# Single mutations in a minibinder against a bacterial plasmid stabilisation system protein

The starting design is a mostly helical minibinder of 86 residues, modelled against a strand and neighbouring helices of a bacterial plasmid stabilisation system protein.

Target sequence: MSYKVITSSETVRDIEEAVFYKEGLGVYPENVVNFKQAVVSTIRKLVDSPKIGANLSARIDEETEIKYSVIDDYILFYEIEADTVKVLRLLPAKTNWMNTILKYL

Starting design: QTDLDVQGGADDDDARYLIAYLAVMASAKQVRTEEDAERLVELMRELVEEVGESEEERELGRRVIDVALREDLGDEAADYFMRRLQ

Predicted complex (target, then binder):
């Protein structure tokens, strides 16, 4: 079974900011390539197997259907609604992403 | 603005266009040989097919790929790959 995967405009901007930040580090161009490939790989897995991802409810004391996957030093947040997966945000793991994700709960 | 804005800028959009954009950008940076170029063209064909069956969907996919190529490789290289995609 395949899911329709939709990305929010915030996710697109999050990805652009992540790539821009990593390019600004300037140390290893291959790291940016690998990151883009990891994002692609993760989103493709959502097409077929979105239920395998981790449950945010297990990580926070809130009931939520939000799931997540770790991509390098970022966390991809998404939710499943029927046959559709909506990718919500891509946030750095070492930031206060909880404060950002609260509005989706 | 030439990056992901080409995807239309709607609140939500089909992730297949984002996949096409990012996959092409990542692969273009790794092209060194003619064999690499052949693999990129094949990837481009697969990605266009994945975005949908309608000509409108495929045309938008080709435009997204074109933007990705031009941003990373410049106009001459993008023209080369887009001709081979045909």
């Amino acid at each position: 079974m395949s899911y329709k995967v939709i990305t929010s405009s915030e996710t697109v901007r999050d990805i652009e900011e992540a790539v821009f930040y990593k390019e600004g580090l300037g140390v290893y161009p291959e790291n940016v390539v690998n990151f883009k490939q990891a994002v692609v790989s993760t989103i493709r897995k959502l097409v077929d197997s979105p239920k395998i991802g981790a449950n945010l409810s297990a990580r926070i004391d809130e009931e939520t259907e939000i799931k997540y996957s770790v991509i390098d030093d970022y966390i991809l947040f998404y939710e499943i609604e029927a046959d559709t997966v909506k990718v919500l945000r891509l946030l750095p793991a070492k930031t206060n992403w909880m404060n950002t994700i609260l509005k989706y709960l | 603005q030439t990056d992901l804005d080409v995807q239309g800028g709607a609140d939500d959009d089909d992730a297949r266009y984002l996949i096409a954009y990012l996959a092409v950008m990542a692969s273009a940076k790794q092209v060194r040989t003619e064999e690499d170029a052949e693999r990129l063209v094949e990837l481009m064909r697969e990605l266009v097919e994945e975005v949908g069956e309608s000509e409108e969907e495929r045309e938008l996919g080709r435009r997204v790929i074109d933007v990705a190529l031009r941003e990373d490789l410049g106009d001459e290289a993008a023209d080369y790959f887009m001709r081979r995609l045909q």

Nothing here has been measured: the structures and all effects on binding are computed predictions.

Binder residues D11, D13 and A15 form backbone hydrogen bonds with target S9, T7 and V5, respectively. The binder's second helix sets L18, I19 and L22 against a hydrophobic patch that includes target I15, V39, V40 and I43, then continues past target K36 and V33. Elsewhere, binder L4 rests on target V12, and binder E50 forms a salt bridge with target R44.

Each mutant is made from and compared with the template, the best design up to that point.

## 1. D12E

Binder D12, in the short strand, lies against target I6 and forms a salt bridge with target K86. Lengthening it to glutamate is predicted to strengthen binding, and the mutant becomes the template. E12 keeps the negative charge but has no consistent partner in this model, so the contacts do not explain the gain.

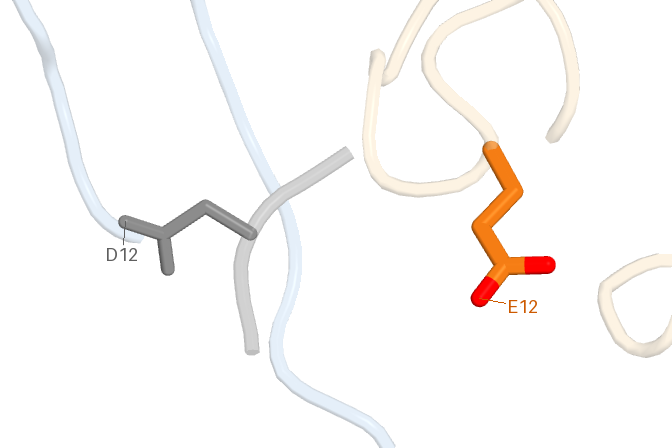
D12E, with the old binder laid onto the new pose, the old side chain gray and the new one orange; target residues, blue in other close-ups, are too distant to be drawn. Throughout, dashed lines are the polar contacts of just the one model drawn; a bond that most other predictions lack is treated as absent in the text.

## 2. Q30W

Binder Q30, in the second helix, rests against target V33. With tryptophan here, predicted affinity is far lower, and the template is unchanged. The mutant cannot be placed reliably on the target, possibly because the rigid indole is too large for this site.

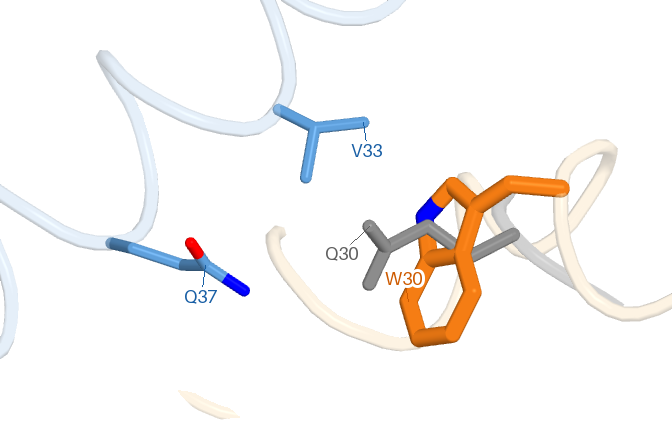
Q30W laid onto the template's pose, with target V33 and Q37.

## 3. I19W

This mutation puts tryptophan in place of binder I19, which contacts target I43 and R44 from the second helix. It is predicted to be very harmful, and I19 stays. No dependable binding mode emerges. The larger ring probably prevents the helix from seating on the hydrophobic patch.

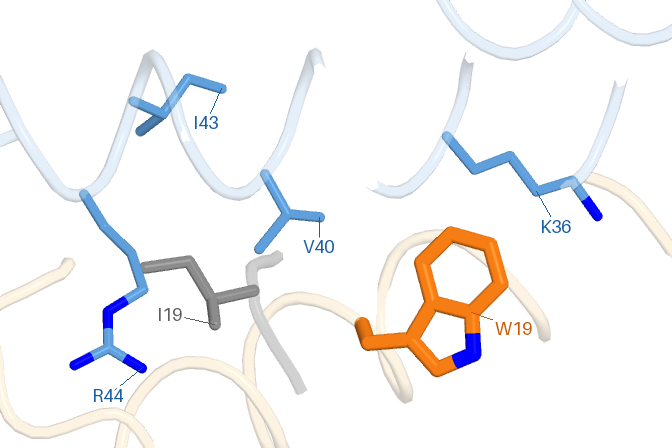
I19W with target K36, V40, I43 and R44.

## 4. K29L

Binder K29 lies against target V33, far along the second helix. The leucine mutant is predicted to bind much more weakly and is set aside. Its position on the target is uncertain. Leucine would ordinarily suit a valine neighbour, so the result may reflect a need for a polar group here.

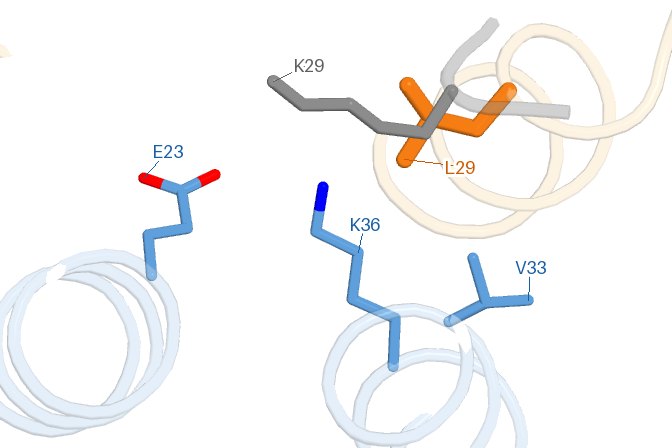
K29L with target E23, V33 and K36.

## 5. A23R

Binder A23, in the second helix, only grazes target V40. Arginine is predicted to weaken binding greatly, so alanine remains. The modelled complex is too uncertain to assign contacts, but a long, positive side chain could be repelled by nearby target R44.

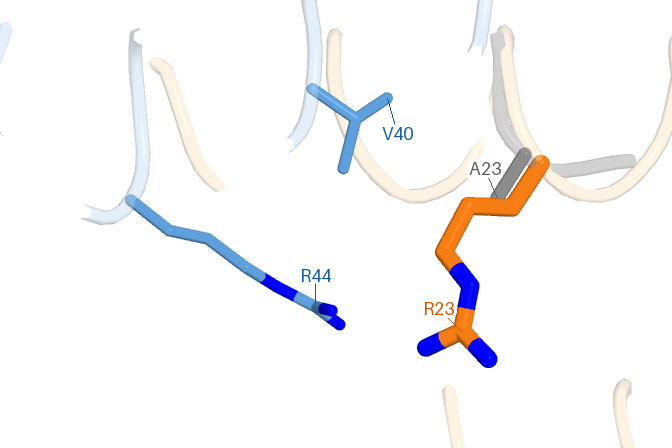
A23R beside target V40 and R44.

## 6. D14F

Binder D14, in the strand, makes light contact with target K4, V5 and I6. Predicted affinity is much lower with phenylalanine, and the mutation is dropped. The model finds no convincing placement. Aspartate may help by complementing the charge of target K4 or by stabilising the start of the binder's second helix.

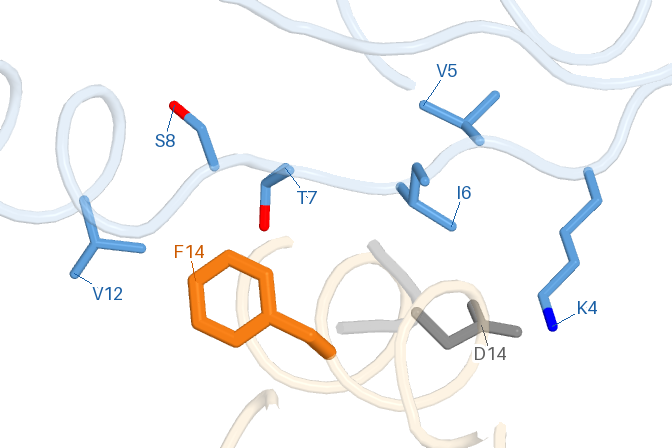
D14F laid onto the template's pose, with target K4, V5, I6, T7, S8 and V12.

## 7. L18F

From the second helix, binder L18 nestles against target T7 and I15. Phenylalanine is predicted to be very harmful, and leucine is retained. The mutant has no reliable bound arrangement. Since both residues are hydrophobic, the likely problem is the size and flat shape of the ring.

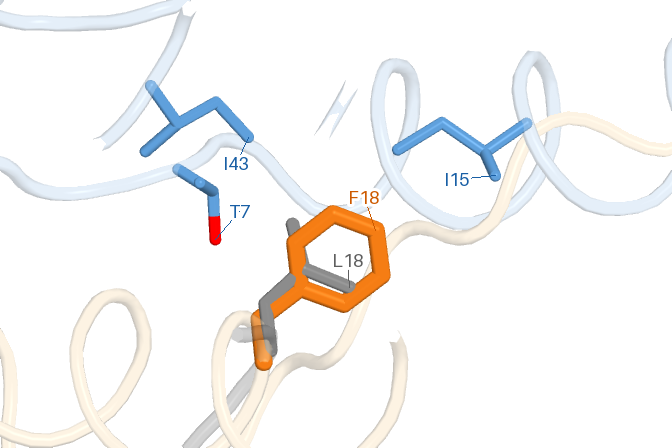
L18F laid onto the template's pose, with target T7, I15 and I43.

## 8. D13I

Binder D13, in the strand, shares a backbone hydrogen bond with target T7. The isoleucine mutant is predicted to bind more tightly and becomes the template, retaining D12E. The backbone bond persists, and binder L18 gains contact with target I43. Isoleucine favors extended backbones, so it may steady the strand pairing while removing a charge from the interface.

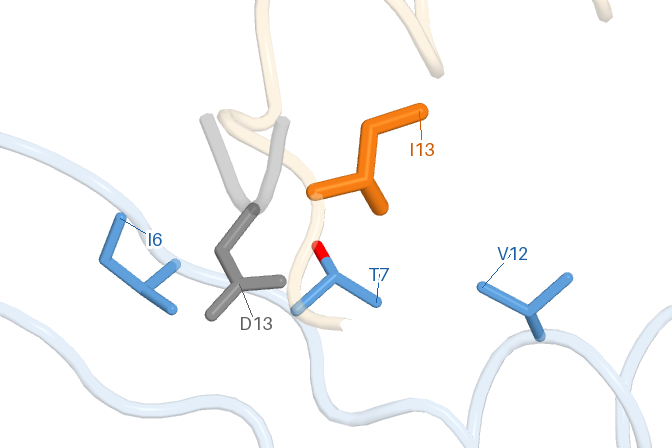
D13I with target I6, T7 and V12.

## 9. A15F

Binder A15, at the start of the second helix, both touches target V5 and hydrogen bonds to its backbone. Phenylalanine is predicted to weaken binding sharply and is not kept. The resulting complex is poorly defined. A large side chain here plausibly pushes the paired backbones apart.

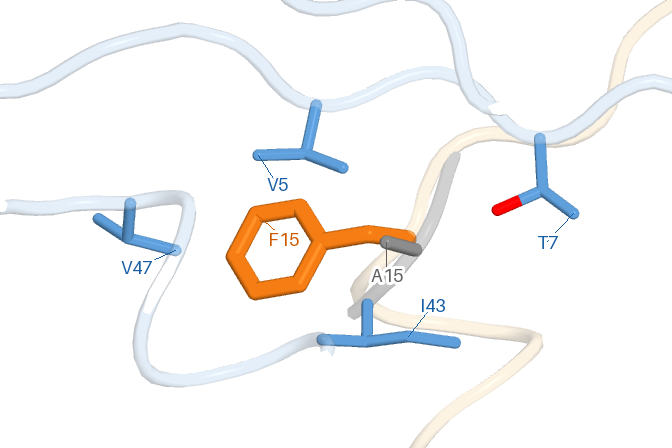
A15F with target V5, T7, I43 and V47.

## 10. D14G

Glycine removes the side chain of binder D14, which in this template brushes target K4 and V5. The mutant is predicted to bind far more weakly, and D14 stays. Again, no trustworthy placement results. Similar outcomes for glycine and phenylalanine suggest that aspartate itself matters, although glycine may also loosen the strand.

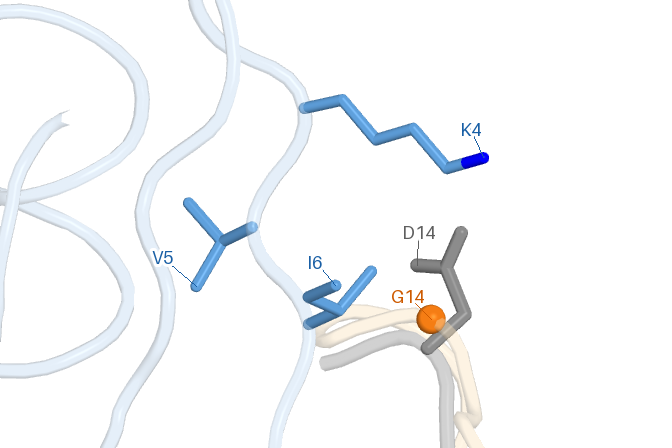
D14G beside target K4, V5 and I6.

## 11. L47W

Binder L47, in the third helix, has only marginal contact with target R44. Tryptophan gives a much lower predicted affinity, leaving the template as it is. The model cannot settle the mutant on the target. The added bulk may disturb the binder's own helix packing or crowd target R44.

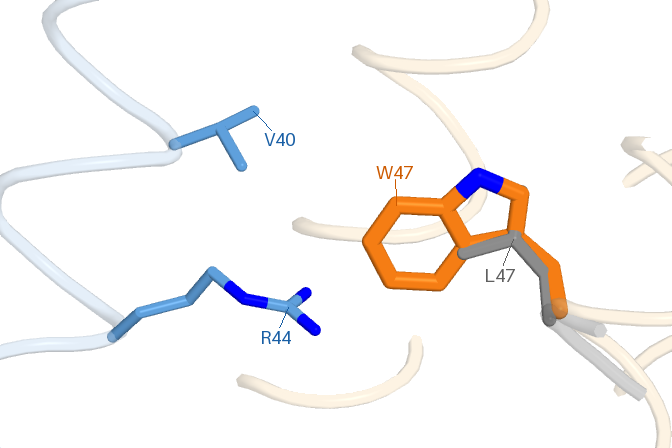
L47W near target V40 and R44.

## 12. M25S

Binder M25, in the second helix, lies along target K36. Serine is predicted to strengthen binding greatly and joins E12 and I13 in the template. S25 still touches K36 and now also hydrogen bonds to it. A small hydroxyl-bearing side chain probably suits the charged lysine better than a long, nonpolar one.

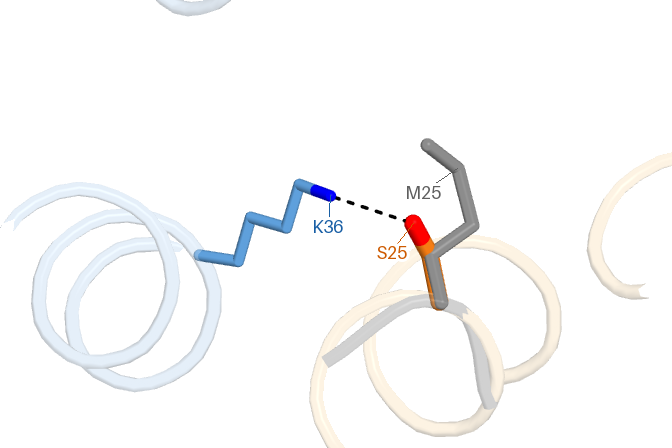
M25S beside target K36.

## 13. K29H

In the current template, binder K29 contacts target V33 and forms a salt bridge with target E23. Histidine is predicted to be harmless but brings no clear gain, so lysine stays. H29 loses the salt bridge and only skims target V33 and K36. Taken with K29L, this suggests that polarity matters more here than the salt bridge does.

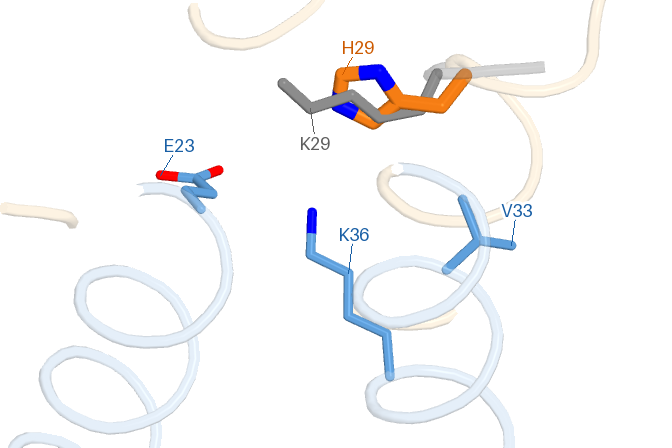
K29H with target E23, V33 and K36.

## 14. D3F

Binder D3, in the first helix, has no lasting contact with the target. Phenylalanine is predicted to be helpful and enters the template. F3 rests on target V12, and binder L4 gains contacts with target S9, V12 and R13. Target T7 loses its contact with binder L18 and a hydrogen bond with binder I13, although the backbone pairing remains. Better nonpolar coverage around V12 appears to outweigh these losses.

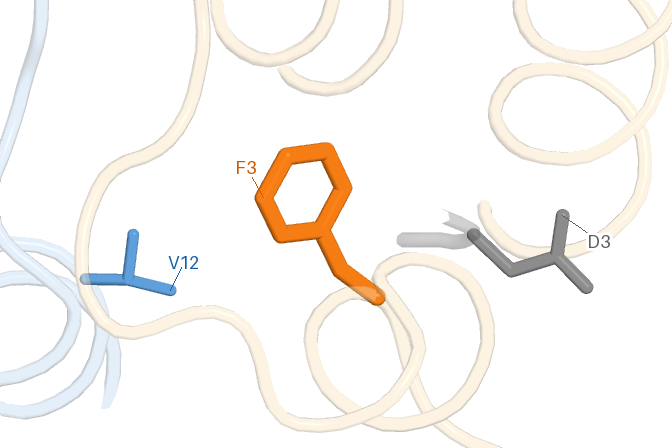
D3F beside target V12, with the old binder laid onto the new pose.

## 15. Q30M

Binder Q30 now touches target V33 and hydrogen bonds to target Q37. With methionine, predicted affinity is about the same, and the template keeps glutamine. M30 retains the V33 contact without the hydrogen bond. The site seems to accept a slim, flexible side chain, unlike the tryptophan tried earlier.

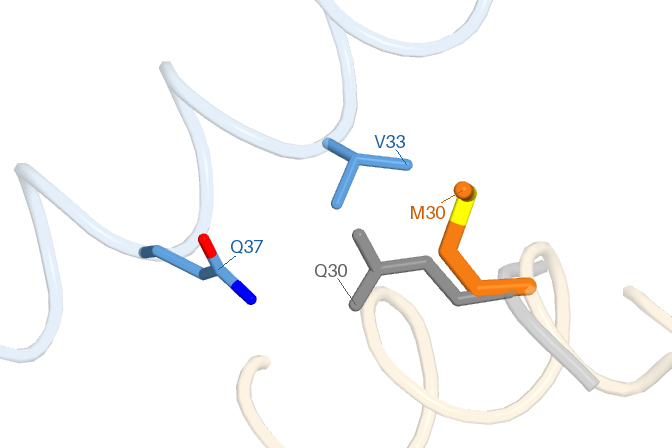
Q30M with target V33 and Q37.

## 16. L4M

Binder L4, in the first helix, sits against target S9, V12 and R13. The methionine mutant is predicted to bind about as tightly and is not carried forward. M4 keeps only the V12 contact. Binder L18 trades target I43 for T7, while binder I13 loses its packing against T7. Covering V12 may be the main requirement at this position.

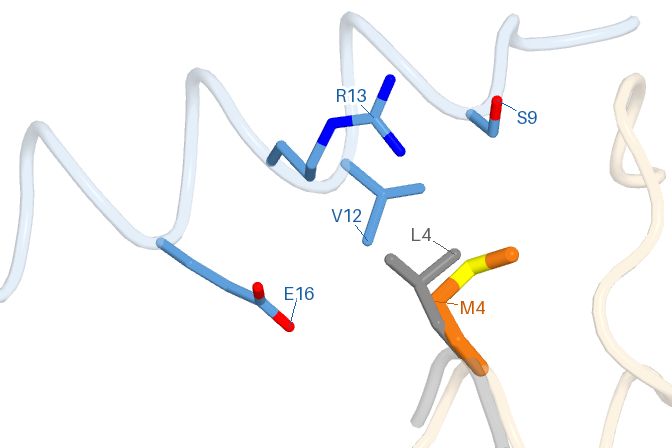
L4M with target S9, V12, R13 and E16.

## 17. A23E

Glutamate replaces binder A23, which is just within reach of target V40. Predicted affinity is essentially unchanged, so alanine stays. The glutamate lies against V40 and forms a salt bridge with target R44, while binder L18 loses contact with target I43. These changes may offset each other, and the contrast with arginine points to charge as the earlier problem.

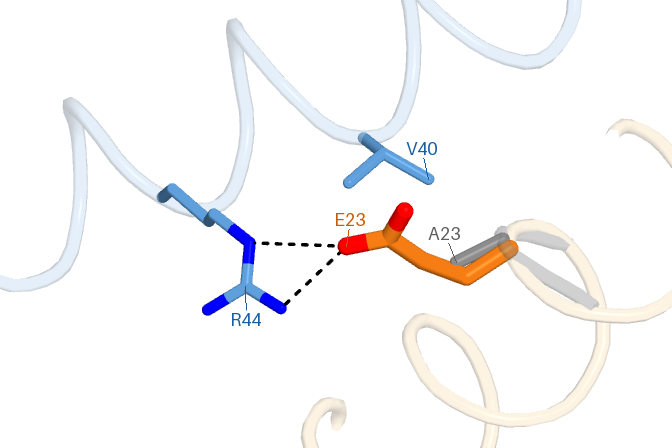
A23E beside target V40 and R44.

## 18. T2N

Binder T2, in the N-terminal loop, makes no persistent target contact. Asparagine is predicted to be neutral for binding, and the template stands. N2 also finds no regular partner, which probably accounts for the lack of effect.

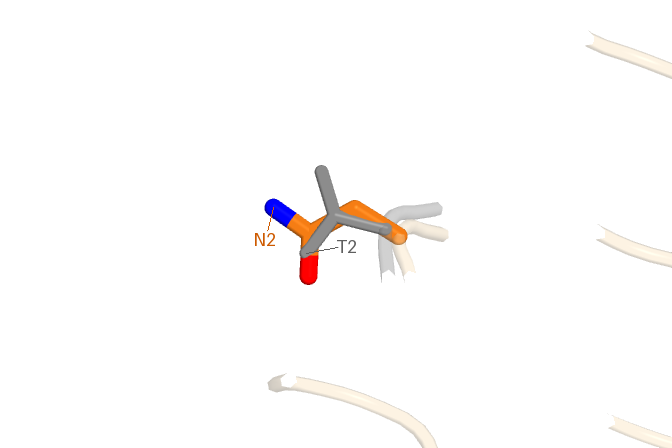
T2N, with no target residue near enough to be drawn.

## The final design

The best design combines D3F, D12E, D13I and M25S. It is predicted to bind far more tightly than the starting design, and its interface is modelled with confidence.

Final sequence: QTFLDVQGGADEIDARYLIAYLAVSASAKQVRTEEDAERLVELMRELVEEVGESEEERELGRRVIDVALREDLGDEAADYFMRRLQ

In this model, binder E12 touches target I6, binder I13 lies against target T7 and S9, and binder D72, in the fourth helix, forms a salt bridge with target K36.

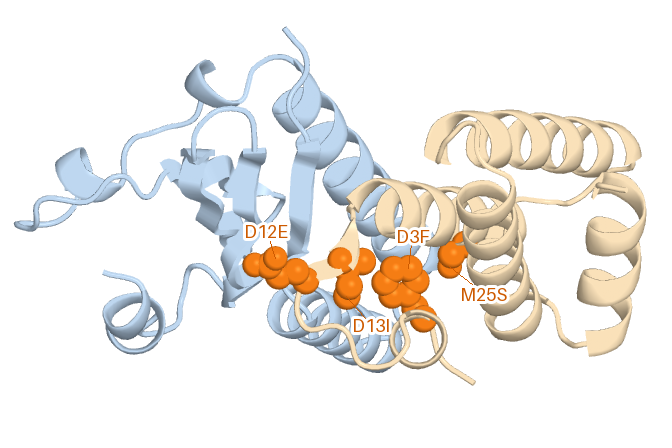
The whole final complex, with the target pale blue, the binder pale orange and the side chains that differ from the start as orange spheres.

## What this target wants from a binder

The predictions favor backbone pairing of binder positions 11, 13 and 15 with target S9, T7 and V5. Along this stretch they prefer glutamate at 12, isoleucine at 13, aspartate at 14 and a small alanine at 15. Aliphatic side chains at binder 18, 19 and 22 cover target I15, V39, V40 and I43, while hydrophobic residues at binder 3 and 4 cover target V12.

The target's basic residues take polar partners in the favored design: binder S25 and D72 for K36, and binder E50 for R44. Near target V33, the predictions accept lysine or histidine at binder 29 and glutamine or methionine at 30.

They disfavor bulky aromatics at binder 15, 18, 19, 30 and 47, as well as arginine at 23, leucine at 29, and phenylalanine or glycine at 14. An added salt bridge does not necessarily raise predicted affinity, and a residue with little target contact is not necessarily free to change.